# Designing a minibinder for an Actinomycetes ubiquitin-like domain-containing protein

Target, a ubiquitin-like domain-containing protein from Actinomycetes: MATADVQEQEGGDGDKPTRPGHLVVQVHNEDIGGPPFTVDGGPGEKLSKIIEAVYLKLGLEPKPTDRLTCLATGEDVRQYGDMHLRDYASGKCSALVWTFARDTGGARA

Starting binder: SEQLEKEIRKSQAYLIMILLRRYKAKKAYKKAKKKGENVKNLEKRIYSLESKVEFLIKTLEELIRRLQ

A model of the two together, with the target as the first chain:
Amino acid sequence: MATADVQEQEGGDGDKPTRPGHLVVQVHNEDIGGPPFTVDGGPGEKLSKIIEAVYLKLGLEPKPTDRLTCLATGEDVRQYGDMHLRDYASGKCSALVWTFARDTGGARA
Amino acid sequence: SEQLEKEIRKSQAYLIMILLRRYKAKKAYKKAKKKGENVKNLEKRIYSLESKVEFLIKTLEELIRRLQ
């Protein structure tokens, strides 16, 4: 069990410690740029709830044409909405760093 | 670990693609600016690509660190 990959440190210089047992998703808004924001969630929480929280922080209603992707892999995260956050982090996107783009087309696949 | 190595490989390939897209966007910007065309969308795209390169390099460094 080569654990600790997800909990070793926040994916960056998060300005506050992660609550015990919670995972932190860092989101970079490509349309605006600037510093990222974060959303945290319990490891048993479904990714769809995390995605919903991301859109709340963006202040936007979801559109099917949005790109919300794992930075490291380029994979759209919304296809994994039924996965629990822990399973998603261990199997799909280890750093839990996402990018969002709507208008720019961004740098995605 | 297998997952980390897989993500590192994907990230490296993705970084190469992003770097190429940045280069092409900068070329398109120069052409459009020379022709007097509106470059606002190209400026946004270049800014987005620059930001993504920065964060992708940082993420790669973290993934590689975890592999140790």
């Amino acid at each position: 069990m080569a654990t600790a990959d997800v909990q070793e440190q926040e994916g960056g210089d998060g300005d506050k410690p992660t609550r015990p047992g919670h995972l932190v998703v860092q989101v970079h808004n490509e349309d605006i740029g600037g510093p990222p924001f974060t959303v945290d969630g319990g490891p048993g929480e479904k990714l769809s709830k995390i995605i919903e929280a991301v859109y709340l922080k963006l202040g936007l209603e979801p559109k099917p044409t949005d790109r919300l992707t794992c930075l490291a892999t380029g994979e759209d995260v919304r296809q994994y909405g039924d996965m629990h956050l822990r399973d998603y982090a261990s199997g799909k996107c280890s750093a839990l760093v996402w990018t969002f783009a709507r208008d720019t087309g961004g740098a995605r696949a | 670990s297998e997952q980390l190595e897989k993500e590192i490989r994907k990230s490296q390939a993705y970084l190469i693609m992003i770097l190429l897209r940045r280069y092409k966007a900068k070329k398109a910007y120069k052409k459009a600016k020379k022709k007097g065309e509106n470059v606002k969308n190209l400026e946004k795209r270049i800014y987005s690509l620059e930001s993504k390169v920065e964060f992708l390099i940082k993420t790669l460094e973290e993934l590689i660190r975890r592999l140790q």

Nothing was measured: every structure and every effect on binding is a model's prediction.

## Round 1

I18V and L63V shortened binder residues that grazed target Arg108 and the Ala72/Ser94/Ala95 patch, respectively. R66Q replaced an arginine hydrogen-bonded to the target's Ser94 backbone.

Compared with the starting binder, the first incumbent, the variant showed a predicted loss of affinity and was dropped. Its placement was uncertain, but glutamine may have been too short to reach Ser94.

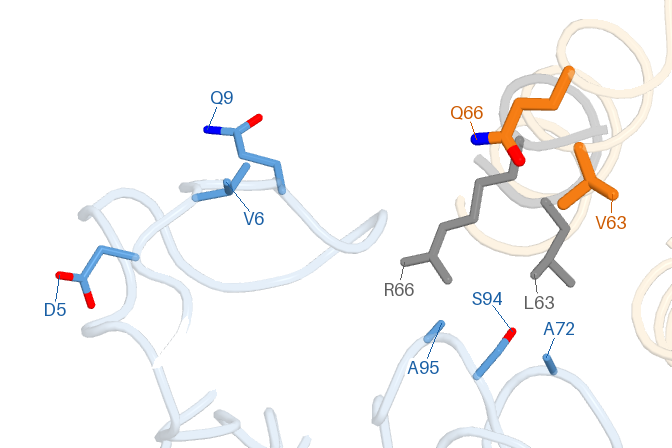
R66Q and L63V near target Ala72, Ser94 and Ala95, with old side chains gray, new ones orange and target residues blue. These views use one predicted model apiece and draw its polar contacts as dashes; the text follows the consensus of the predictions, so the two can differ.

## Round 2

K10A removed a lysine that lay against target Thr73 and paired with Glu75. F55M and L56A changed residues resting on target His28 and Leu71, respectively.

The modelled complex was about as stable as before, and the incumbent stayed. No reliable pose emerged, though the tie suggested that the Glu75 salt bridge was dispensable.

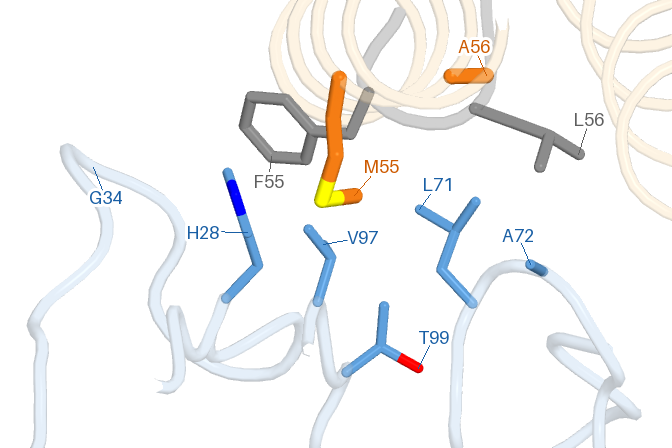
F55M and L56A near target His28 and Leu71.

## Round 3

Q3H altered a hydrogen bond donor to the target's Gly91 backbone, and R45Q a residue skimming target Gly106. K52W replaced a lysine that paired with target Glu30 and touched Leu71.

This variant was predicted to bind less tightly and was discarded. Its contacts could not be established; tryptophan may have been too bulky.

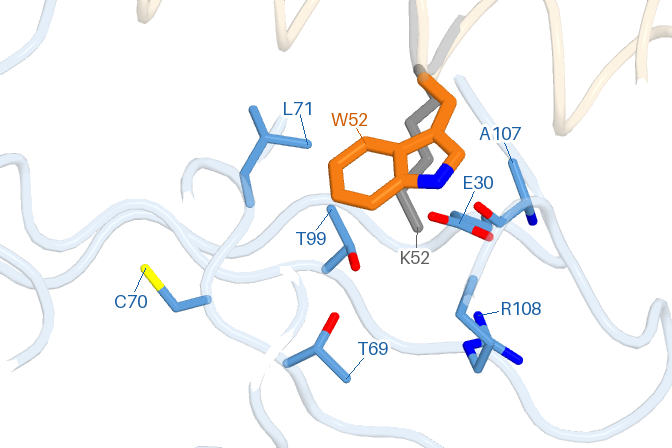
K52W near target Glu30 and Leu71, overlaid on the incumbent's pose.

## Round 4

Y14V and F55M removed aromatic rings lying against target Gly74 and His28, respectively. T59V replaced a threonine loosely touching target Leu71, Ala72, Ala95 and Val97.

The predicted effect was strongly favorable, and this variant became the incumbent. Binder Val14 met target Thr73, Met55 spanned His28 and Leu71, and Val59 settled against Ala95 and Val97. Exchanging threonine's hydroxyl for a methyl plausibly suited that nonpolar patch, although no mutation was isolated.

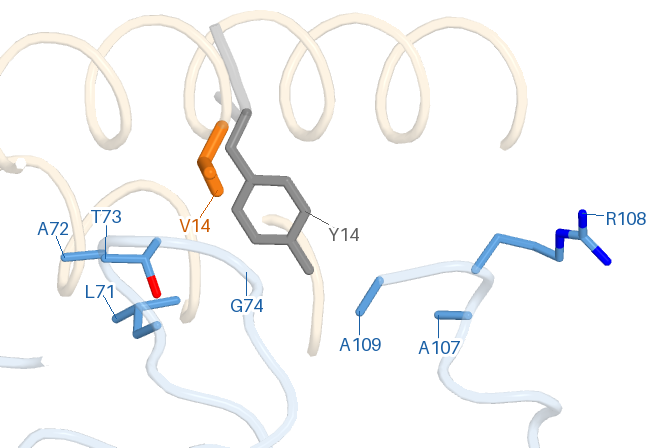
Y14V near target Thr73 and Gly74.

## Round 5

L49M changed a residue grazing target Ala107. K52E reversed the charge paired with target Glu30, and M55I put a branched side chain at the contact with His28 and Leu71.

Against the new incumbent, the variant showed a large predicted loss of affinity and was rejected. No pose was dependable, but repulsion between binder Glu52 and target Glu30 was a reasonable suspect.

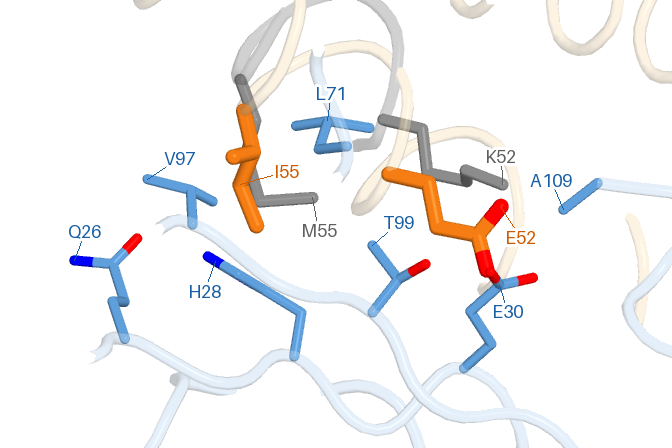
K52E and M55I near target His28, Glu30 and Leu71, overlaid on the incumbent's pose.

## Round 6

S48R enlarged a serine at the edge of target Glu30, and K52S removed that glutamate's salt-bridge partner. M55N replaced the methionine over target His28 and Leu71.

Together they greatly destabilized the modelled complex, so the incumbent stood. The variant could not be placed reliably; short polar residues at 52 and 55 probably covered the target poorly.

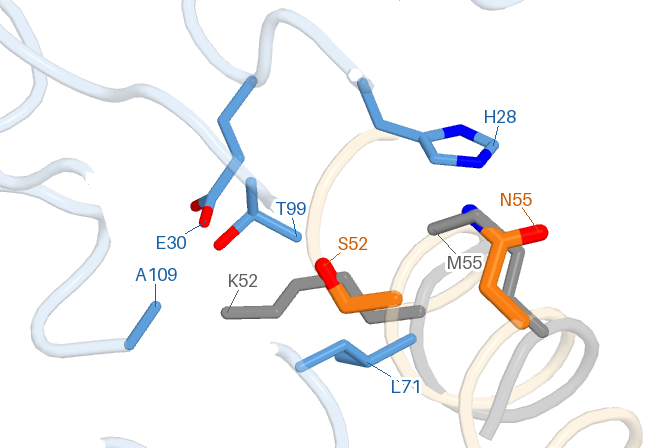
K52S and M55N near target His28, Glu30 and Leu71, overlaid on the incumbent's pose.

## Round 7

I18L reshaped a residue brushing target Leu71, and M55T shortened the one spanning His28 and Leu71. R66E replaced the donor to the target's Ser94 backbone.

This variant was expected to bind far less tightly and was set aside. Its geometry was unresolved, but threonine lacks methionine's reach, and a glutamate side chain cannot normally donate a hydrogen bond.

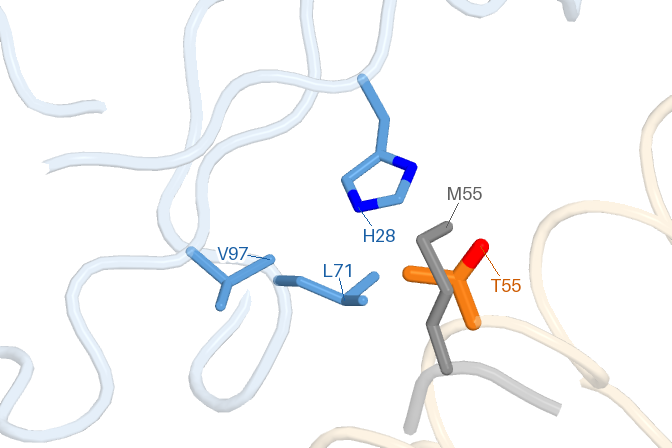
M55T near target His28, Leu71 and Val97.

## Round 8

Q3R changed the contact with target Gly91, and I18T the slight one with Leu71. E7A truncated a glutamate that lay along target Thr73, Cys93 and Ser94 and hydrogen-bonded to Ser94, including its backbone.

The computed effect was strongly unfavorable, and nothing was kept. No trustworthy pose resulted, though losing the hydrogen bonds of binder Glu7 seemed a likely cost.

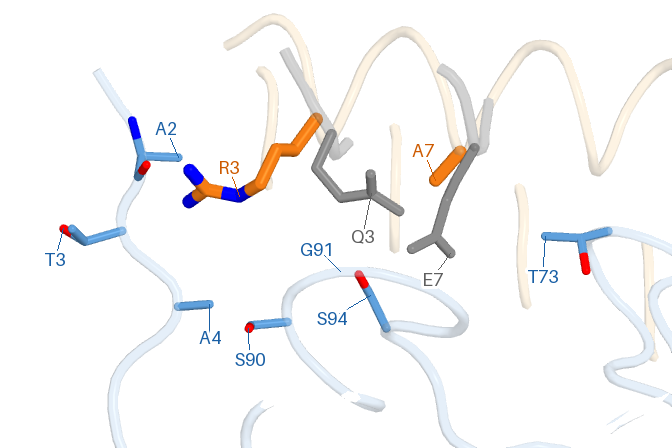
E7A and Q3R near target Thr73, Gly91 and Ser94, overlaid on the incumbent's pose.

## Round 9

S1P altered the binder's first residue, which had no lasting target contact. L4W enlarged a leucine grazing target Ser94, and R21I replaced an arginine resting on Arg108.

Relative to the incumbent, which stayed, predicted affinity fell sharply. The variant's position was uncertain, and the modest original contacts did not explain so large a loss.

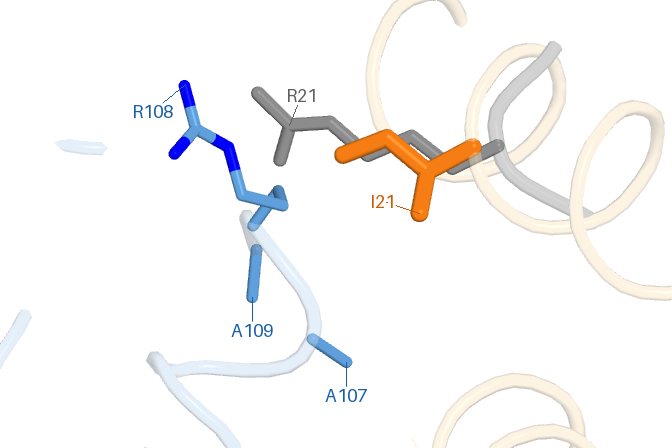
R21I near target Ala107, Arg108 and Ala109, overlaid on the incumbent's pose.

## Round 10

S11N enlarged a serine that sat against target Ala72 and shared a backbone-to-backbone hydrogen bond with it. S48G and K52I changed the residues that, respectively, grazed and formed a salt bridge with target Glu30.

The modelled complex became much less stable, and the variant was dropped. Without a dependable pose, crowding at Ala72 and helix weakening by glycine both remained possible.

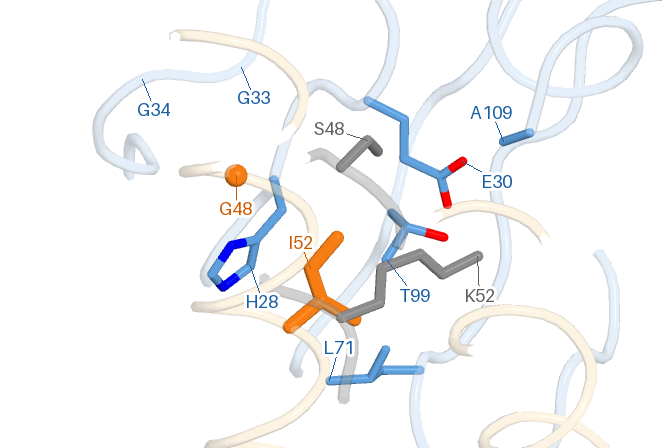
K52I and S48G near target His28, Glu30 and Gly33.

## Round 11

S11E put a charge beside target Ala72, and R45L changed a residue skimming Ala107 and Arg108. R66K exchanged the donor to the target's Ser94 backbone.

The variant was predicted to bind much less tightly and was not retained. Its contacts were unresolved. Glutamate may have fitted poorly in the serine's place, and lysine may not have reproduced arginine's hydrogen-bond geometry.

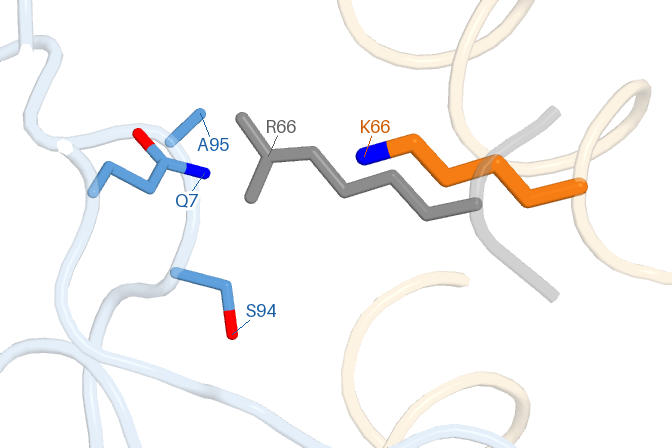
R66K near target Ser94 and Ala95, overlaid on the incumbent's pose.

## Round 12

E7R reversed the charge of the residue hydrogen-bonded to target Ser94. V14L enlarged the contact with target Thr73, and V59S made the one with Ala95 and Val97 polar.

The prediction was strongly unfavorable, leaving the incumbent in place. No pose was secure, but arginine could hardly replace glutamate as an acceptor, and serine offered little nonpolar surface.

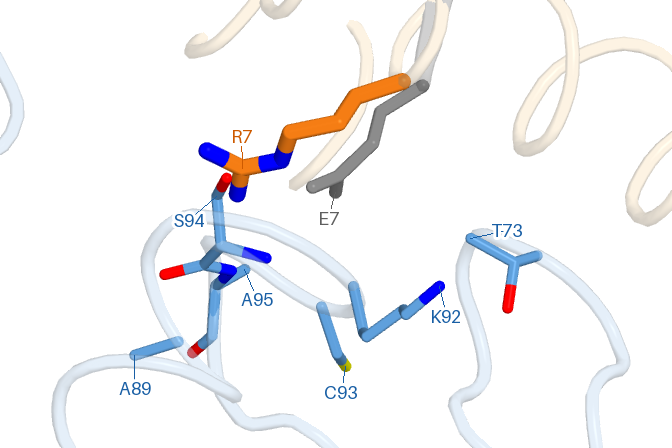
E7R near target Thr73, Cys93 and Ser94, overlaid on the incumbent's pose.

## Round 13

K10A removed the lysine touching target Thr73 and Glu75, and S11N enlarged the serine against Ala72. Y47K replaced a tyrosine brushing target Gly34.

Beside the incumbent, this variant showed a large computed loss of affinity and was discarded. It could not be positioned reliably. Suspicion fell on S11N, shared with round 10, since K10A had been tolerated in round 2.

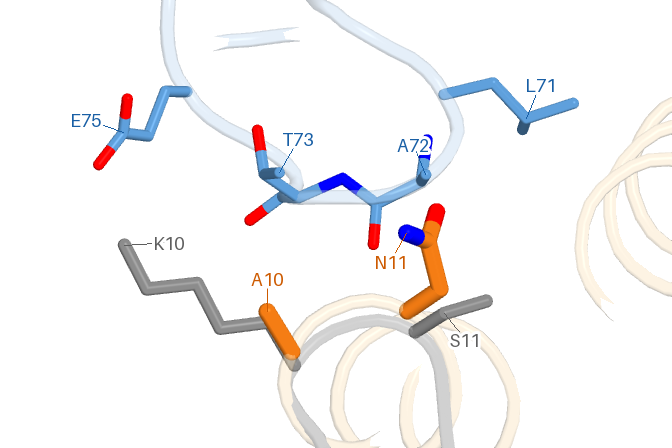
K10A and S11N near target Ala72, Thr73 and Glu75, overlaid on the incumbent's pose.

## Round 14

K10A and K52I removed the lysines paired with target Glu75 and Glu30, respectively. K24R changed a residue with no persistent target contact.

These mutations greatly stabilized the modelled complex, and the variant became the incumbent. Binder Ala10 still touched target Thr73, Arg24 remained unengaged, and Ile52 lay against His28, Glu30 and Thr99. Binder Ser48 pressed against target Glu30, and binder Arg21 took over that salt bridge, despite nearing the like charge of target Arg67.

The likely gain was broader packing with Glu30 still paired, though no mutation was tested alone. The losses in rounds 10 and 13 thus probably came from the accompanying mutations.

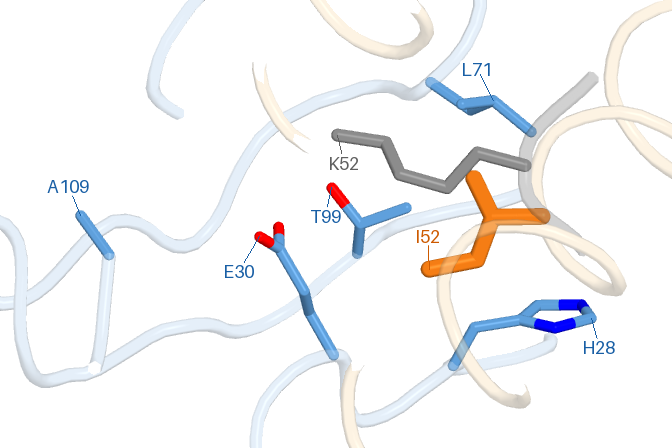
K52I near target His28, Glu30 and Thr99.

## Round 15

S11N again enlarged the serine against target Ala72. I18F and N41A changed residues lightly touching target Leu71 and Asp31, respectively.

The variant was expected to bind far less tightly than the incumbent and was rejected. Binder Asn11 kept the Ala72 contacts, Phe18 reached target Glu30, Tyr47 met Gly34, and Ala41 made no lasting contact. However, binder Val14 left target Thr73, and Ser48 lost both its Glu30 contact and a hydrogen bond to the Gly33 backbone. The larger side chains may have shifted the helices.

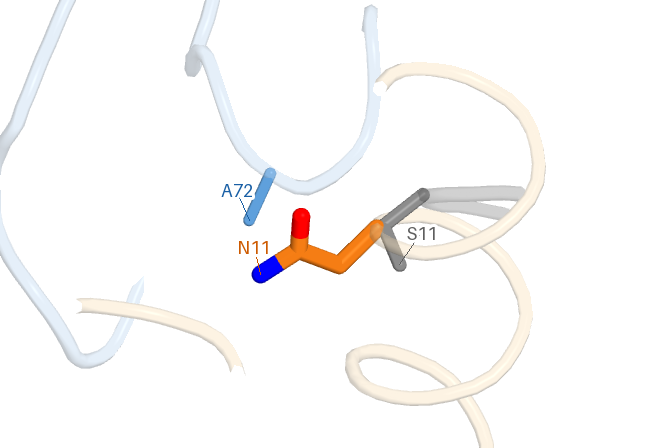
S11N beside target Ala72.

## Round 16

I18F enlarged the residue grazing target Leu71, while L56A shrank one resting on it. N38D changed a binder loop residue with no stable target contact.

The predicted effect was unfavorable, and the incumbent held. Binder Phe18 met target Leu71 and Thr99, Ala56 still touched Leu71, and Asp38 stayed unengaged. Binder Tyr47 and Val59 gained contact with target Gly34 and Ala72, respectively. These contacts did not explain the loss, though I18F had also accompanied the previous one.

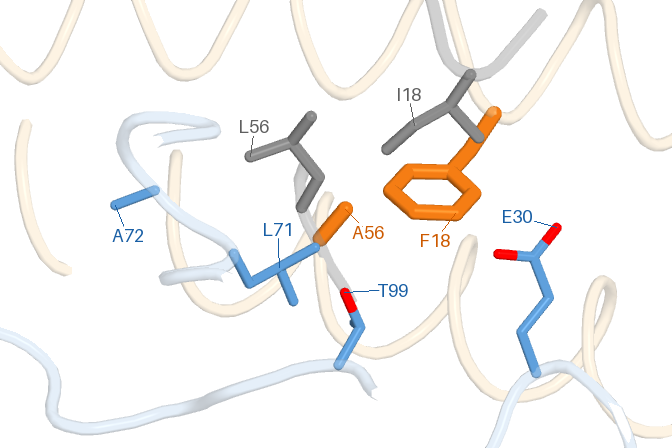
I18F and L56A near target Leu71 and Thr99.

## What this target wants

The best design came from round 14. It carried K10A, Y14V, K24R, K52I, F55M and T59V, and was predicted to bind far better than the start, with a confidently modelled interface.

Final binder: SEQLEKEIRASQAVLIMILLRRYRAKKAYKKAKKKGENVKNLEKRIYSLESIVEMLIKVLEELIRRLQ

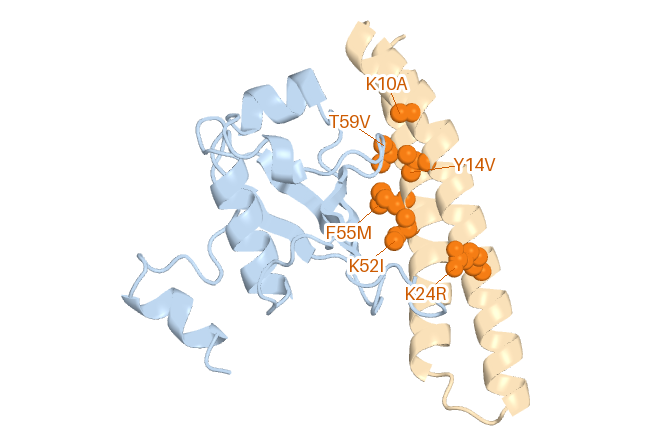
The whole final complex, with the target pale blue, the binder pale orange and side chains differing from the start as orange spheres.

The predictions favored moderately sized nonpolar side chains on the binder's second helix: Ile52, Met55, Leu56 and Val59 covered target His28, Leu71, Ala95, Val97 and Thr99. On the first helix, they favored compact Ala10, Ser11 and Val14 against the target's Leu71–Thr73 loop.

Polar contacts framed this packing. Binder Gln3 hydrogen-bonded to target Gly91, Glu7 and Arg66 to Ser94, and Ser48 to Gly33. Binder Arg21 and Arg45 paired with target Glu30 and Asp31, respectively.

The predictions disfavored variants with larger residues at binder positions 11 or 18, polar ones at 55 or 59, an acid at 52, or replacements for Glu7 or Arg66. Because mutations always came in groups, each of these preferences remains an inference.